The surface that the binder covered on the Kablunavirus terminase small subunit was mostly helical, a stretch of valine, isoleucine, leucine and alanine side chains bordered by polar and acidic groups. The binder was a nanobody of 115 residues, numbered here sequentially along the chain. All structures and effects on binding were computed, and none was measured in an experiment.

Target sequence: MNENEIVVNQAVQTVLEILATAGLTQVIMDVEDMKLLVSMLKGRSATLNSSGRNSLREDELISRLTHQINRLEGRRS

Starting nanobody: QLQLVESGGGLVQAGGSMRLSCAASRNIRNYVMGWHRQAPGKQRELVAKIFLRSTAYADSVKGRFTISRDNTKNTVYLQMNSLKVEDTAVYYCAAVDVLTLALYWGQGTQVTVSS

Co-folded model of the target and the binder:
Amino acid sequence: MNENEIVVNQAVQTVLEILATAGLTQVIMDVEDMKLLVSMLKGRSATLNSSGRNSLREDELISRLTHQINRLEGRRS
Amino acid sequence: QLQLVESGGGLVQAGGSMRLSCAASRNIRNYVMGWHRQAPGKQRELVAKIFLRSTAYADSVKGRFTISRDNTKNTVYLQMNSLKVEDTAVYYCAAVDVLTLALYWGQGTQVTVSS
């Protein structure tokens, strides 16, 4: 990989590591952060599915974050 | 089209401190921000990165350097303490858009640590 590809891959791994540890009390996200991460996870899930790889981890995280977003944005049922 | 401008570099004696700034042309919430450095004759290396409240550092700078950001000023900082001659390099700010994976670089700022 060239240098720029390495930097981009490091950034993606940073986000995935945050998501893997999101159940820890050390990371606090507001609603807009959660929406950003859901958008990224949806893109990653689509890429995995198009390559024949499972996206179960990503789909579960999307569900959990979407639930939290809905809860925090109020009274929608 | 994110523009990044580094500042704060210069000459400092070993053991000293220096703070670098990276001003972005727009909001940086979507970006993994990072500081990289390139010493003469060496490959550019990651020094520190920040996304949301998560930070990470190269082993060679842990405990001496701190990355931080101020979203109201669209600015990322690198506080460098206990500087060593080996820290001499051009320091570059980098930003990766987490949605598009676009990568942006600043033009760099020279840090020179003299003994």

Initially, Arg29 in the nanobody's first binding loop, CDR1, formed salt bridges with target Asp30 and Asp33. In CDR2, Phe51 lay against target Val15, Ile18, Leu36 and Leu37, while CDR3 spread valines and leucines over target Val7, Val8, Ala11 and Leu36. This design served as the first running best.

Within the binder, Asn30Arg in CDR1 and Leu99Ile in CDR3 together left the predicted affinity about the same. Arg30 rested on target Leu36, which the asparagine had only grazed, and Ile99 added target Met40 to the leucine's contacts with Leu36 and Ser39. The extra contact brought no evident advantage, and neither substitution was carried forward.

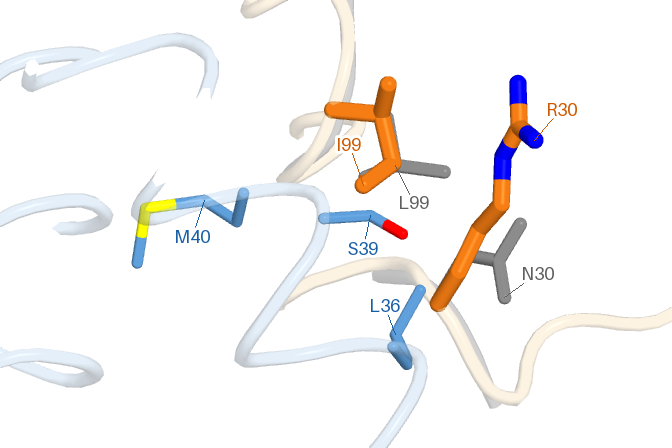
Leu99Ile and Asn30Arg, with old side chains in gray, new ones in orange, and target Leu36, Ser39 and Met40 in blue. Here and below, any dashes link polar atoms that lie close in one sampled model; only those that persist from model to model count as bonds in the text.

With Val32Leu, Leu52Lys and Val98Gly, one in each loop, the modelled interface was far worse than that of the running best. The original residues had touched target Ala11, Asp33 and Leu36, respectively. The variant could not be placed reliably, so there was no evidence that the lysine paired with the nearby aspartate.

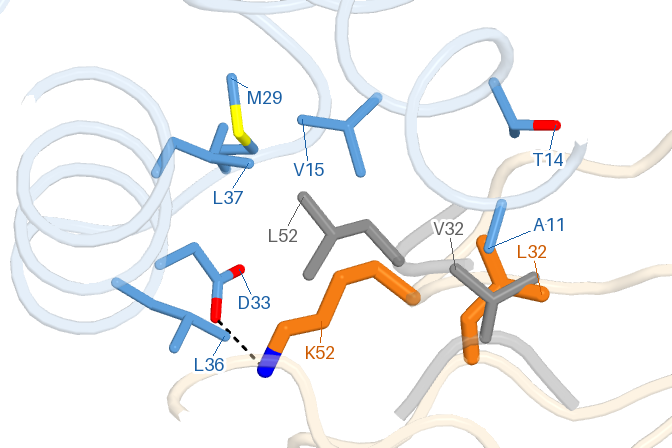
Val32Leu and Leu52Lys near target Ala11, Thr14, Asp33 and Leu36.

Asn30Met in CDR1 and Leu103Phe in CDR3 were predicted to make the nanobody a looser binder. Leu103 had sat against target Asn4, Val7 and Val8. An aromatic ring may have been too bulky there, but the model gave no dependable arrangement in which to check this or judge the methionine.

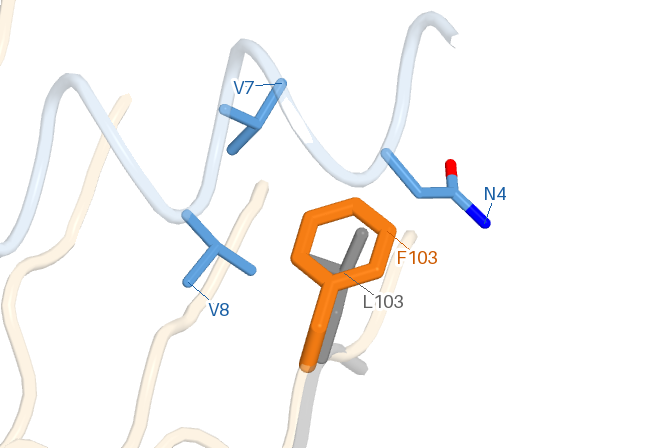
Leu103Phe beside target Asn4, Val7 and Val8.

Arg29Asn in CDR1 and Val98Tyr in CDR3 decreased the computed affinity. Tyr98 reached target Val15 and Leu37 in place of Leu36, but the short, neutral Asn29 gave up both salt bridges and only brushed target Ile28. Binder Phe51 and Leu52 also lost contacts. Losing the charge pairing plausibly outweighed anything the tyrosine offered.

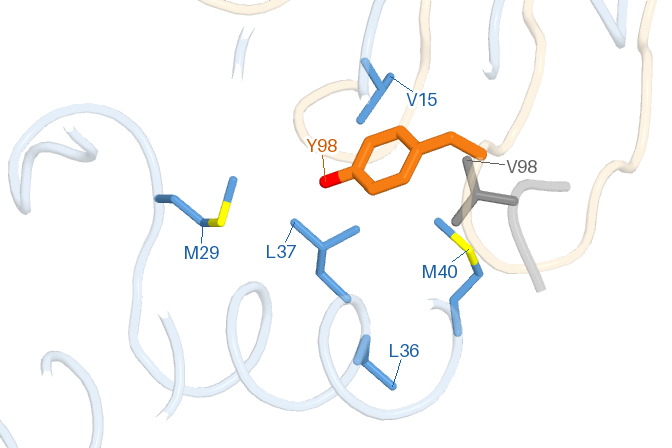
Val98Tyr among target Val15, Leu36, Leu37 and Met40.

For Phe51Ala and Leu52Ile in CDR2 with Val96Leu in CDR3, the predicted interface was much poorer than that of the running best. No trustworthy pose emerged. Alanine removed the ring that had spanned a hydrophobic patch, a likely cost, though enlarging Val96 beside target Val8 and Ala11 could also have contributed.

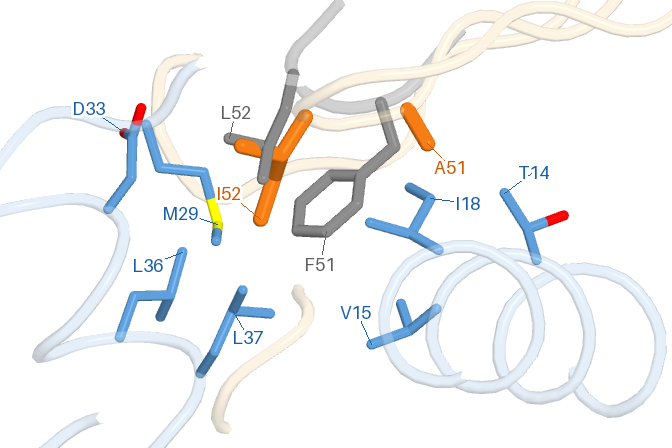
Phe51Ala and Leu52Ile laid onto the earlier pose, near target Val15, Ile18, Asp33 and Leu37.

Phe51Met, Leu52Asn and Leu103Asp were expected to loosen binding greatly. The model did not settle on a placement, leaving only the old contacts as a guide. Two leucines had become polar, and a charge at binder position 103, beside target Val7 and Val8, would probably have been costly to bury.

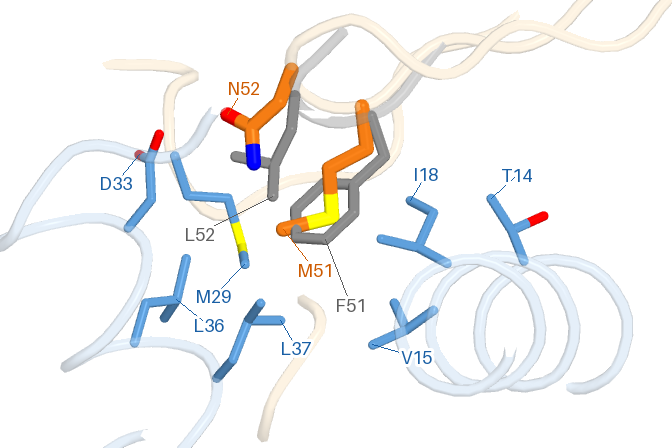
Phe51Met and Leu52Asn laid onto the earlier pose, near target Val15, Ile18, Asp33 and Leu36.

Val32Leu and Phe51Leu lowered the predicted affinity. The first added bulk opposite target Ala11, and the second trimmed the side chain facing target Val15, Ile18, Leu36 and Leu37. With the binding position uncertain, their effects could not be separated. The starting design remained the running best.

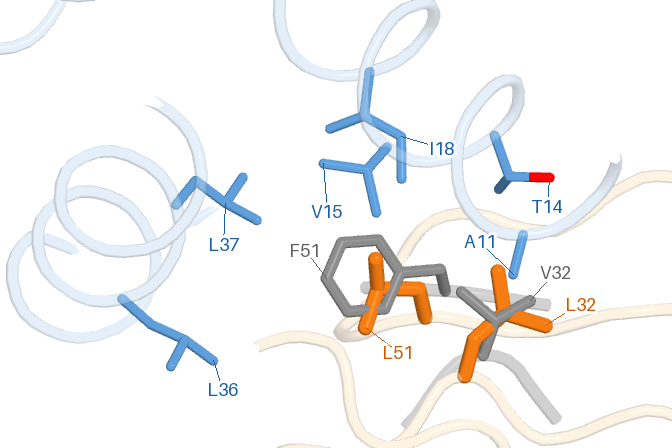
Phe51Leu and Val32Leu with target Ala11, Val15, Ile18 and Leu37.

With Leu52Phe in CDR2 and Val98Tyr and Leu99Ser in CDR3, the modelled interface was better than that of the running best. Phe52 kept the contact with target Asp33 and added Met29, Leu36 and Leu37. Tyr98 left target Leu36 for Val12, Val15, Met40 and Arg44. Ser99 traded the leucine's packing for a hydrogen bond to the backbone of target Met40, contact with Gly43, and a bond from its own backbone to Thr47.

Broader aromatic packing and new hydrogen bonds apparently outweighed the losses, including the salt bridge from binder Arg29 to target Asp30. The same tyrosine had fared poorly alongside Arg29Asn, a reminder to judge each substitution in its setting. All three were carried forward.

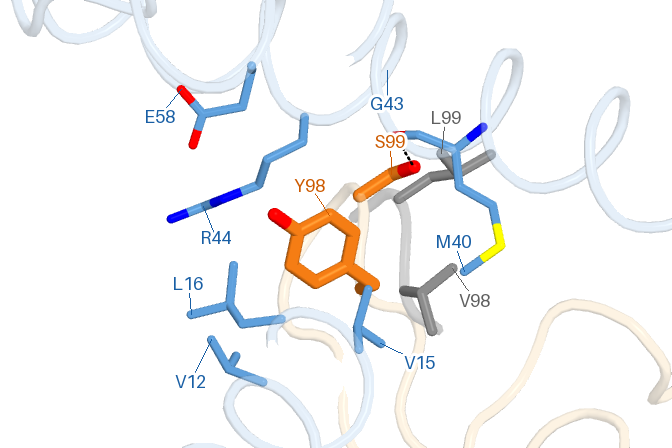
Val98Tyr and Leu99Ser near target Val12, Val15, Met40 and Arg44, with the old binder laid onto the new pose.

Phe51Leu and Ser54Ala, both in CDR2, were predicted to make the nanobody a tighter binder. Leu51 retained target Thr14, Ile18 and Met40 while releasing Val15 and Leu37. Ala54 touched target Ile28 as well as Ile18, and binder Arg29 regained its bridge to target Asp30. The ring at position 51 may have become dispensable now that Tyr98 and Phe52 covered the residues it released. This variant became the running best.

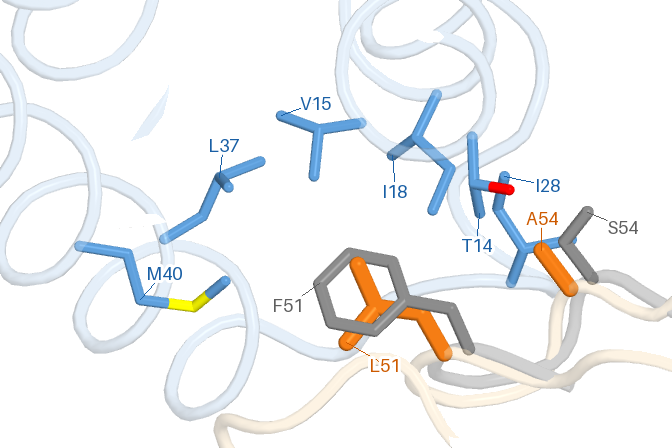
Phe51Leu and Ser54Ala with target Thr14, Ile18, Ile28 and Met40.

Lys49Gln and Arg53Met in CDR2, together with Tyr98Val, sharply decreased the computed affinity. Gln49 kept a hydrogen bond to target Thr14 but lost the one to the Gln10 backbone. Met53 lacked the arginine's salt bridge to target Asp30 and its backbone bond to Ile28. Val98 reached only target Leu36 and Met40, so both polar links and packing had thinned.

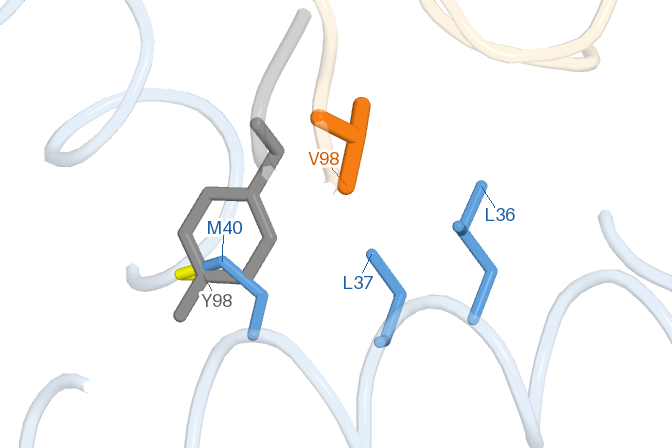
Tyr98Val near target Leu36, Leu37 and Met40, with the old binder laid onto the new pose.

For Asn30Gly, Val32Trp and Ser99Arg, the predicted interface fell far below that of the running best. Gly30 lost target Met40 and scarcely met Leu36, while Arg99 leaned on target Leu36 without the serine's hydrogen bonds. Trp32 reached target Ala11, Val12 and Val15, but the nanobody shifted, perhaps to accommodate its bulk.

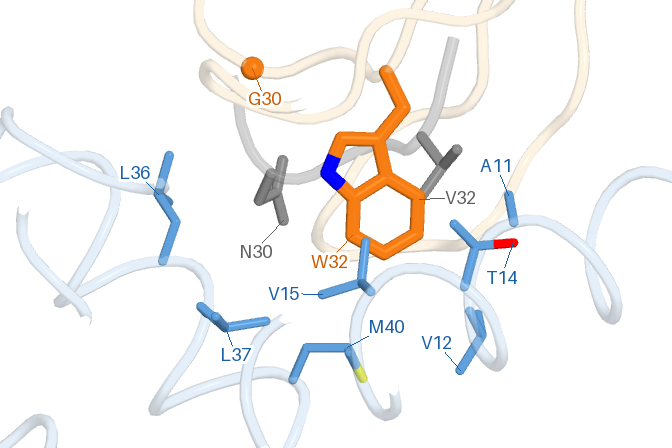
Val32Trp and Asn30Gly with target Ala11, Val12, Val15 and Leu36.

Asn30His and Tyr98Asn were expected to make the nanobody a much looser binder. His30 kept target Leu36 but lost Met40. Asn98 held target Val15 and Met40 but no longer reached Val12, Leu41 or Arg44, and binder Ser99 lost its bond to the target Met40 backbone. A small amide seemed a poor replacement for a ring on this largely nonpolar patch.

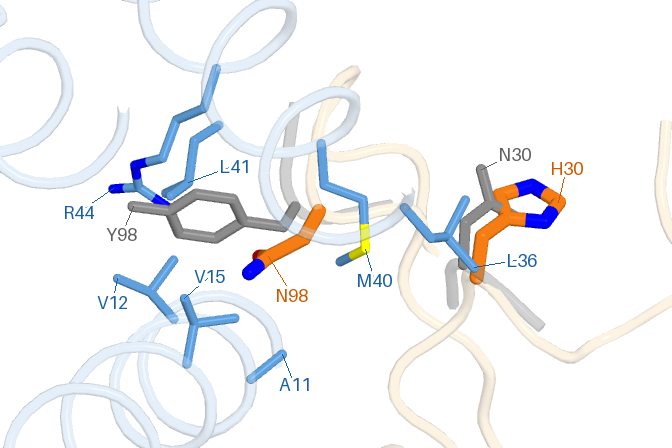
Tyr98Asn and Asn30His with target Val12, Val15, Leu36, Met40 and Leu41.

Arg53Gln in CDR2, with Leu101Arg and Leu103Asp in CDR3, greatly reduced the predicted affinity. Gln53 lost the salt bridge to target Asp30 and the backbone bond to Ile28. Arg101 left target Val8 and put a positive charge near target Arg44, where repulsion was likely. Asp103 found no lasting partner, and the nanobody moved on the surface.

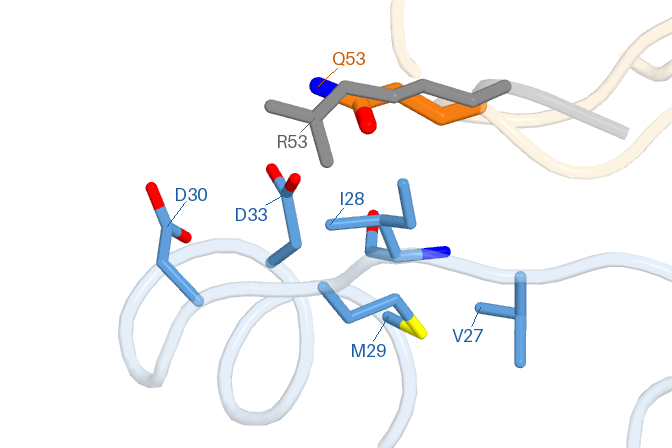
Arg53Gln beside target Ile28, Met29, Asp30 and Asp33.

With Leu51Ile, Leu101Phe and Leu103Asp, the computed interface was far worse than that of the running best. In an altered pose, Ile51 exchanged target Thr14 and Ile18 for Ala11, and Phe101 moved from target Arg44 toward Asn4 and Glu5. Asp103 kept target Asn4 but lost Val7 and Val8, again suggesting that a carboxylate did not suit those valines.

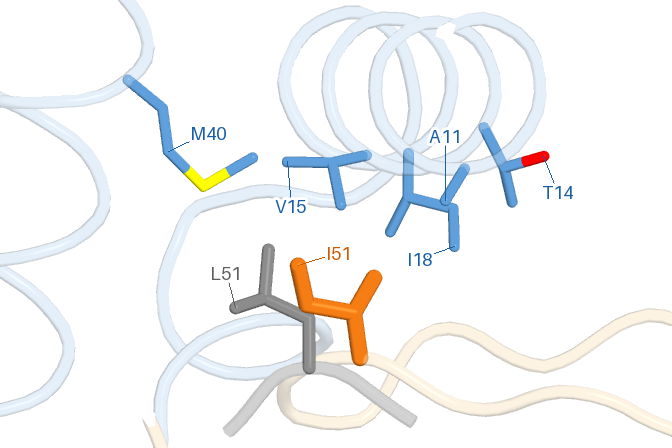
Leu51Ile among target Ala11, Thr14, Ile18 and Met40.

Tyr98Ile and Leu103Thr, both in CDR3, were predicted to weaken binding substantially. No reliable complex was obtained. Isoleucine presumably could not match the tyrosine's reach from target Val12 to Arg44, and threonine offered less nonpolar surface to target Val7 and Val8.

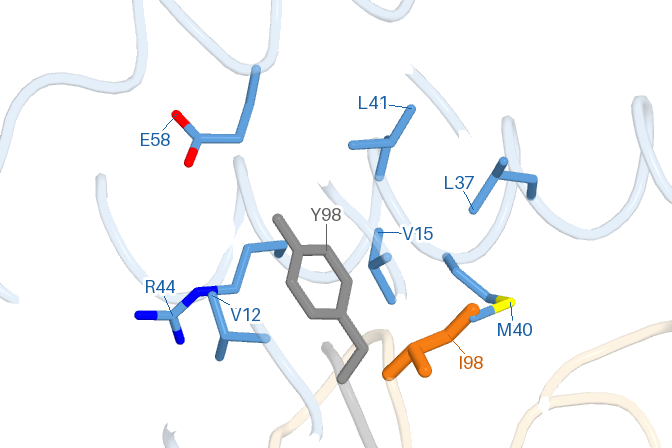
Tyr98Ile laid onto the earlier pose, near target Val12, Val15, Met40 and Arg44.

Asn30Arg and Leu103Pro increased the predicted affinity. Arg30 touched target Leu36 and Met40, as the asparagine had, and Pro103 kept target Asn4 and Val8 while giving up Val7. The gains appeared elsewhere, as binder Val96 settled against target Val7 and Val8 and binder Lys49 added a hydrogen bond to target Gln10. Compact, rigid proline may have shaped CDR3 favorably, although neither substitution was tested alone. Both entered the running best.

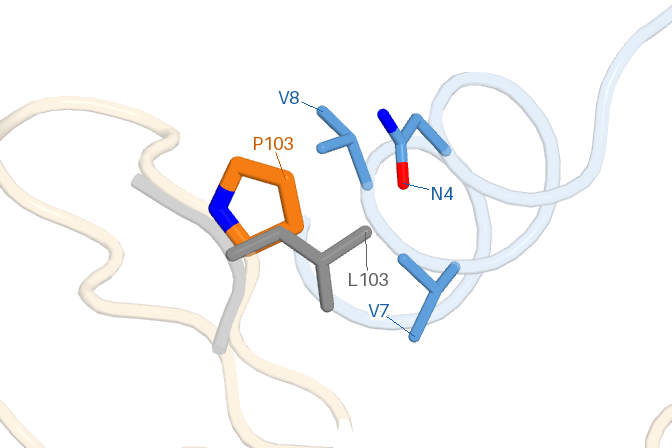
Leu103Pro beside target Asn4, Val7 and Val8.

For Val32Asn in CDR1 and Val96Thr in CDR3, the modelled interface was much worse than that of the running best. Between them, the valines had covered target Val7, Val8, Ala11 and Thr14. Their replacements were similar in size, which pointed to polarity as the problem, though the variant had no secure pose to confirm it.

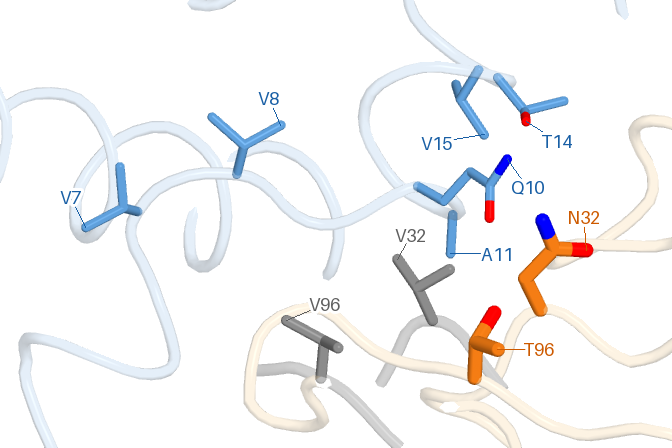
Val32Asn and Val96Thr with target Val7, Val8, Ala11 and Thr14.

Arg30Asn in CDR1, with Tyr98Pro and Thr100Val in CDR3, was expected to give a far looser binder. Asn30 lost target Met40, Pro98 only skimmed target Val15, and Val100 lost the threonine's faint contact with target Arg44 and Thr47. A new salt bridge from binder Lys49 to target Glu17 did not compensate. Removing the tyrosine's packing was probably the main cost.

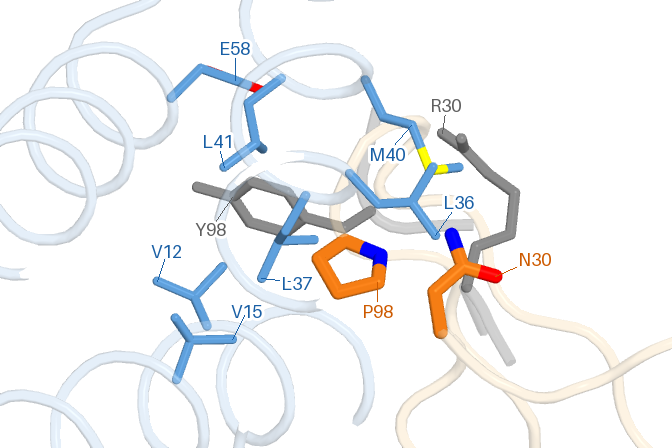
Tyr98Pro and Arg30Asn with target Val12, Val15, Leu36 and Met40.

The best design overall carried Asn30Arg, Phe51Leu, Leu52Phe, Ser54Ala, Val98Tyr, Leu99Ser and Leu103Pro, and its predicted binding was far better than that of the starting nanobody.

Final sequence: QLQLVESGGGLVQAGGSMRLSCAASRNIRRYVMGWHRQAPGKQRELVAKILFRATAYADSVKGRFTISRDNTKNTVYLQMNSLKVEDTAVYYCAAVDYSTLAPYWGQGTQVTVSS

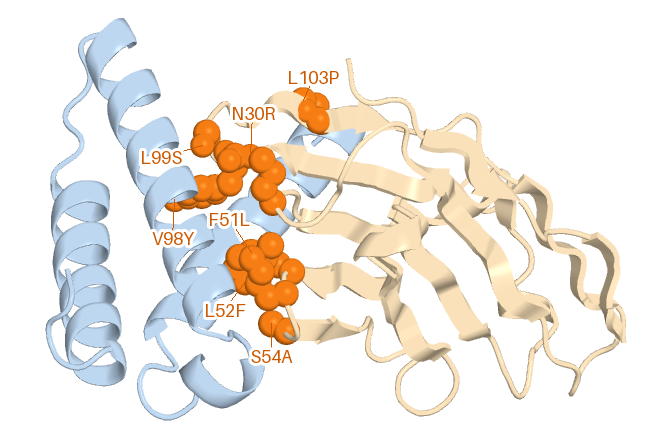
The whole final complex, with the target in pale blue, the binder in pale orange and the side chains that differ from the start as orange spheres.

Against this target, the predictions favored broad hydrophobic coverage edged with polar links. Binder Tyr98 spanned target Val12, Val15, Met40, Leu41 and Arg44, next to a small, hydrogen-bonding Ser99. In CDR2, aromatic Phe52 covered target Met29 and Leu37, with aliphatic Leu51 and Ala54 against target Ile18. Modest nonpolar side chains at binder positions 32, 96, 101 and 103 suited the helix bearing target Val7, Val8 and Ala11. Around these, binder Arg29 paired with target Asp30 and Asp33, binder Arg30 lay on target Leu36 and Met40, binder Lys49 bonded to target Gln10 and Thr14, and the backbone of binder Arg53 met that of target Ile28.

The predictions disfavored variants that replaced the tyrosine at binder position 98, enlarged position 32, made 32, 96 or 103 polar, removed the positive charges at 29, 49 or 53, or set an arginine beside target Arg44. Because every variant combined substitutions, these preferences were inferences from combinations, most persuasive where they recurred, as at positions 32, 98 and 103.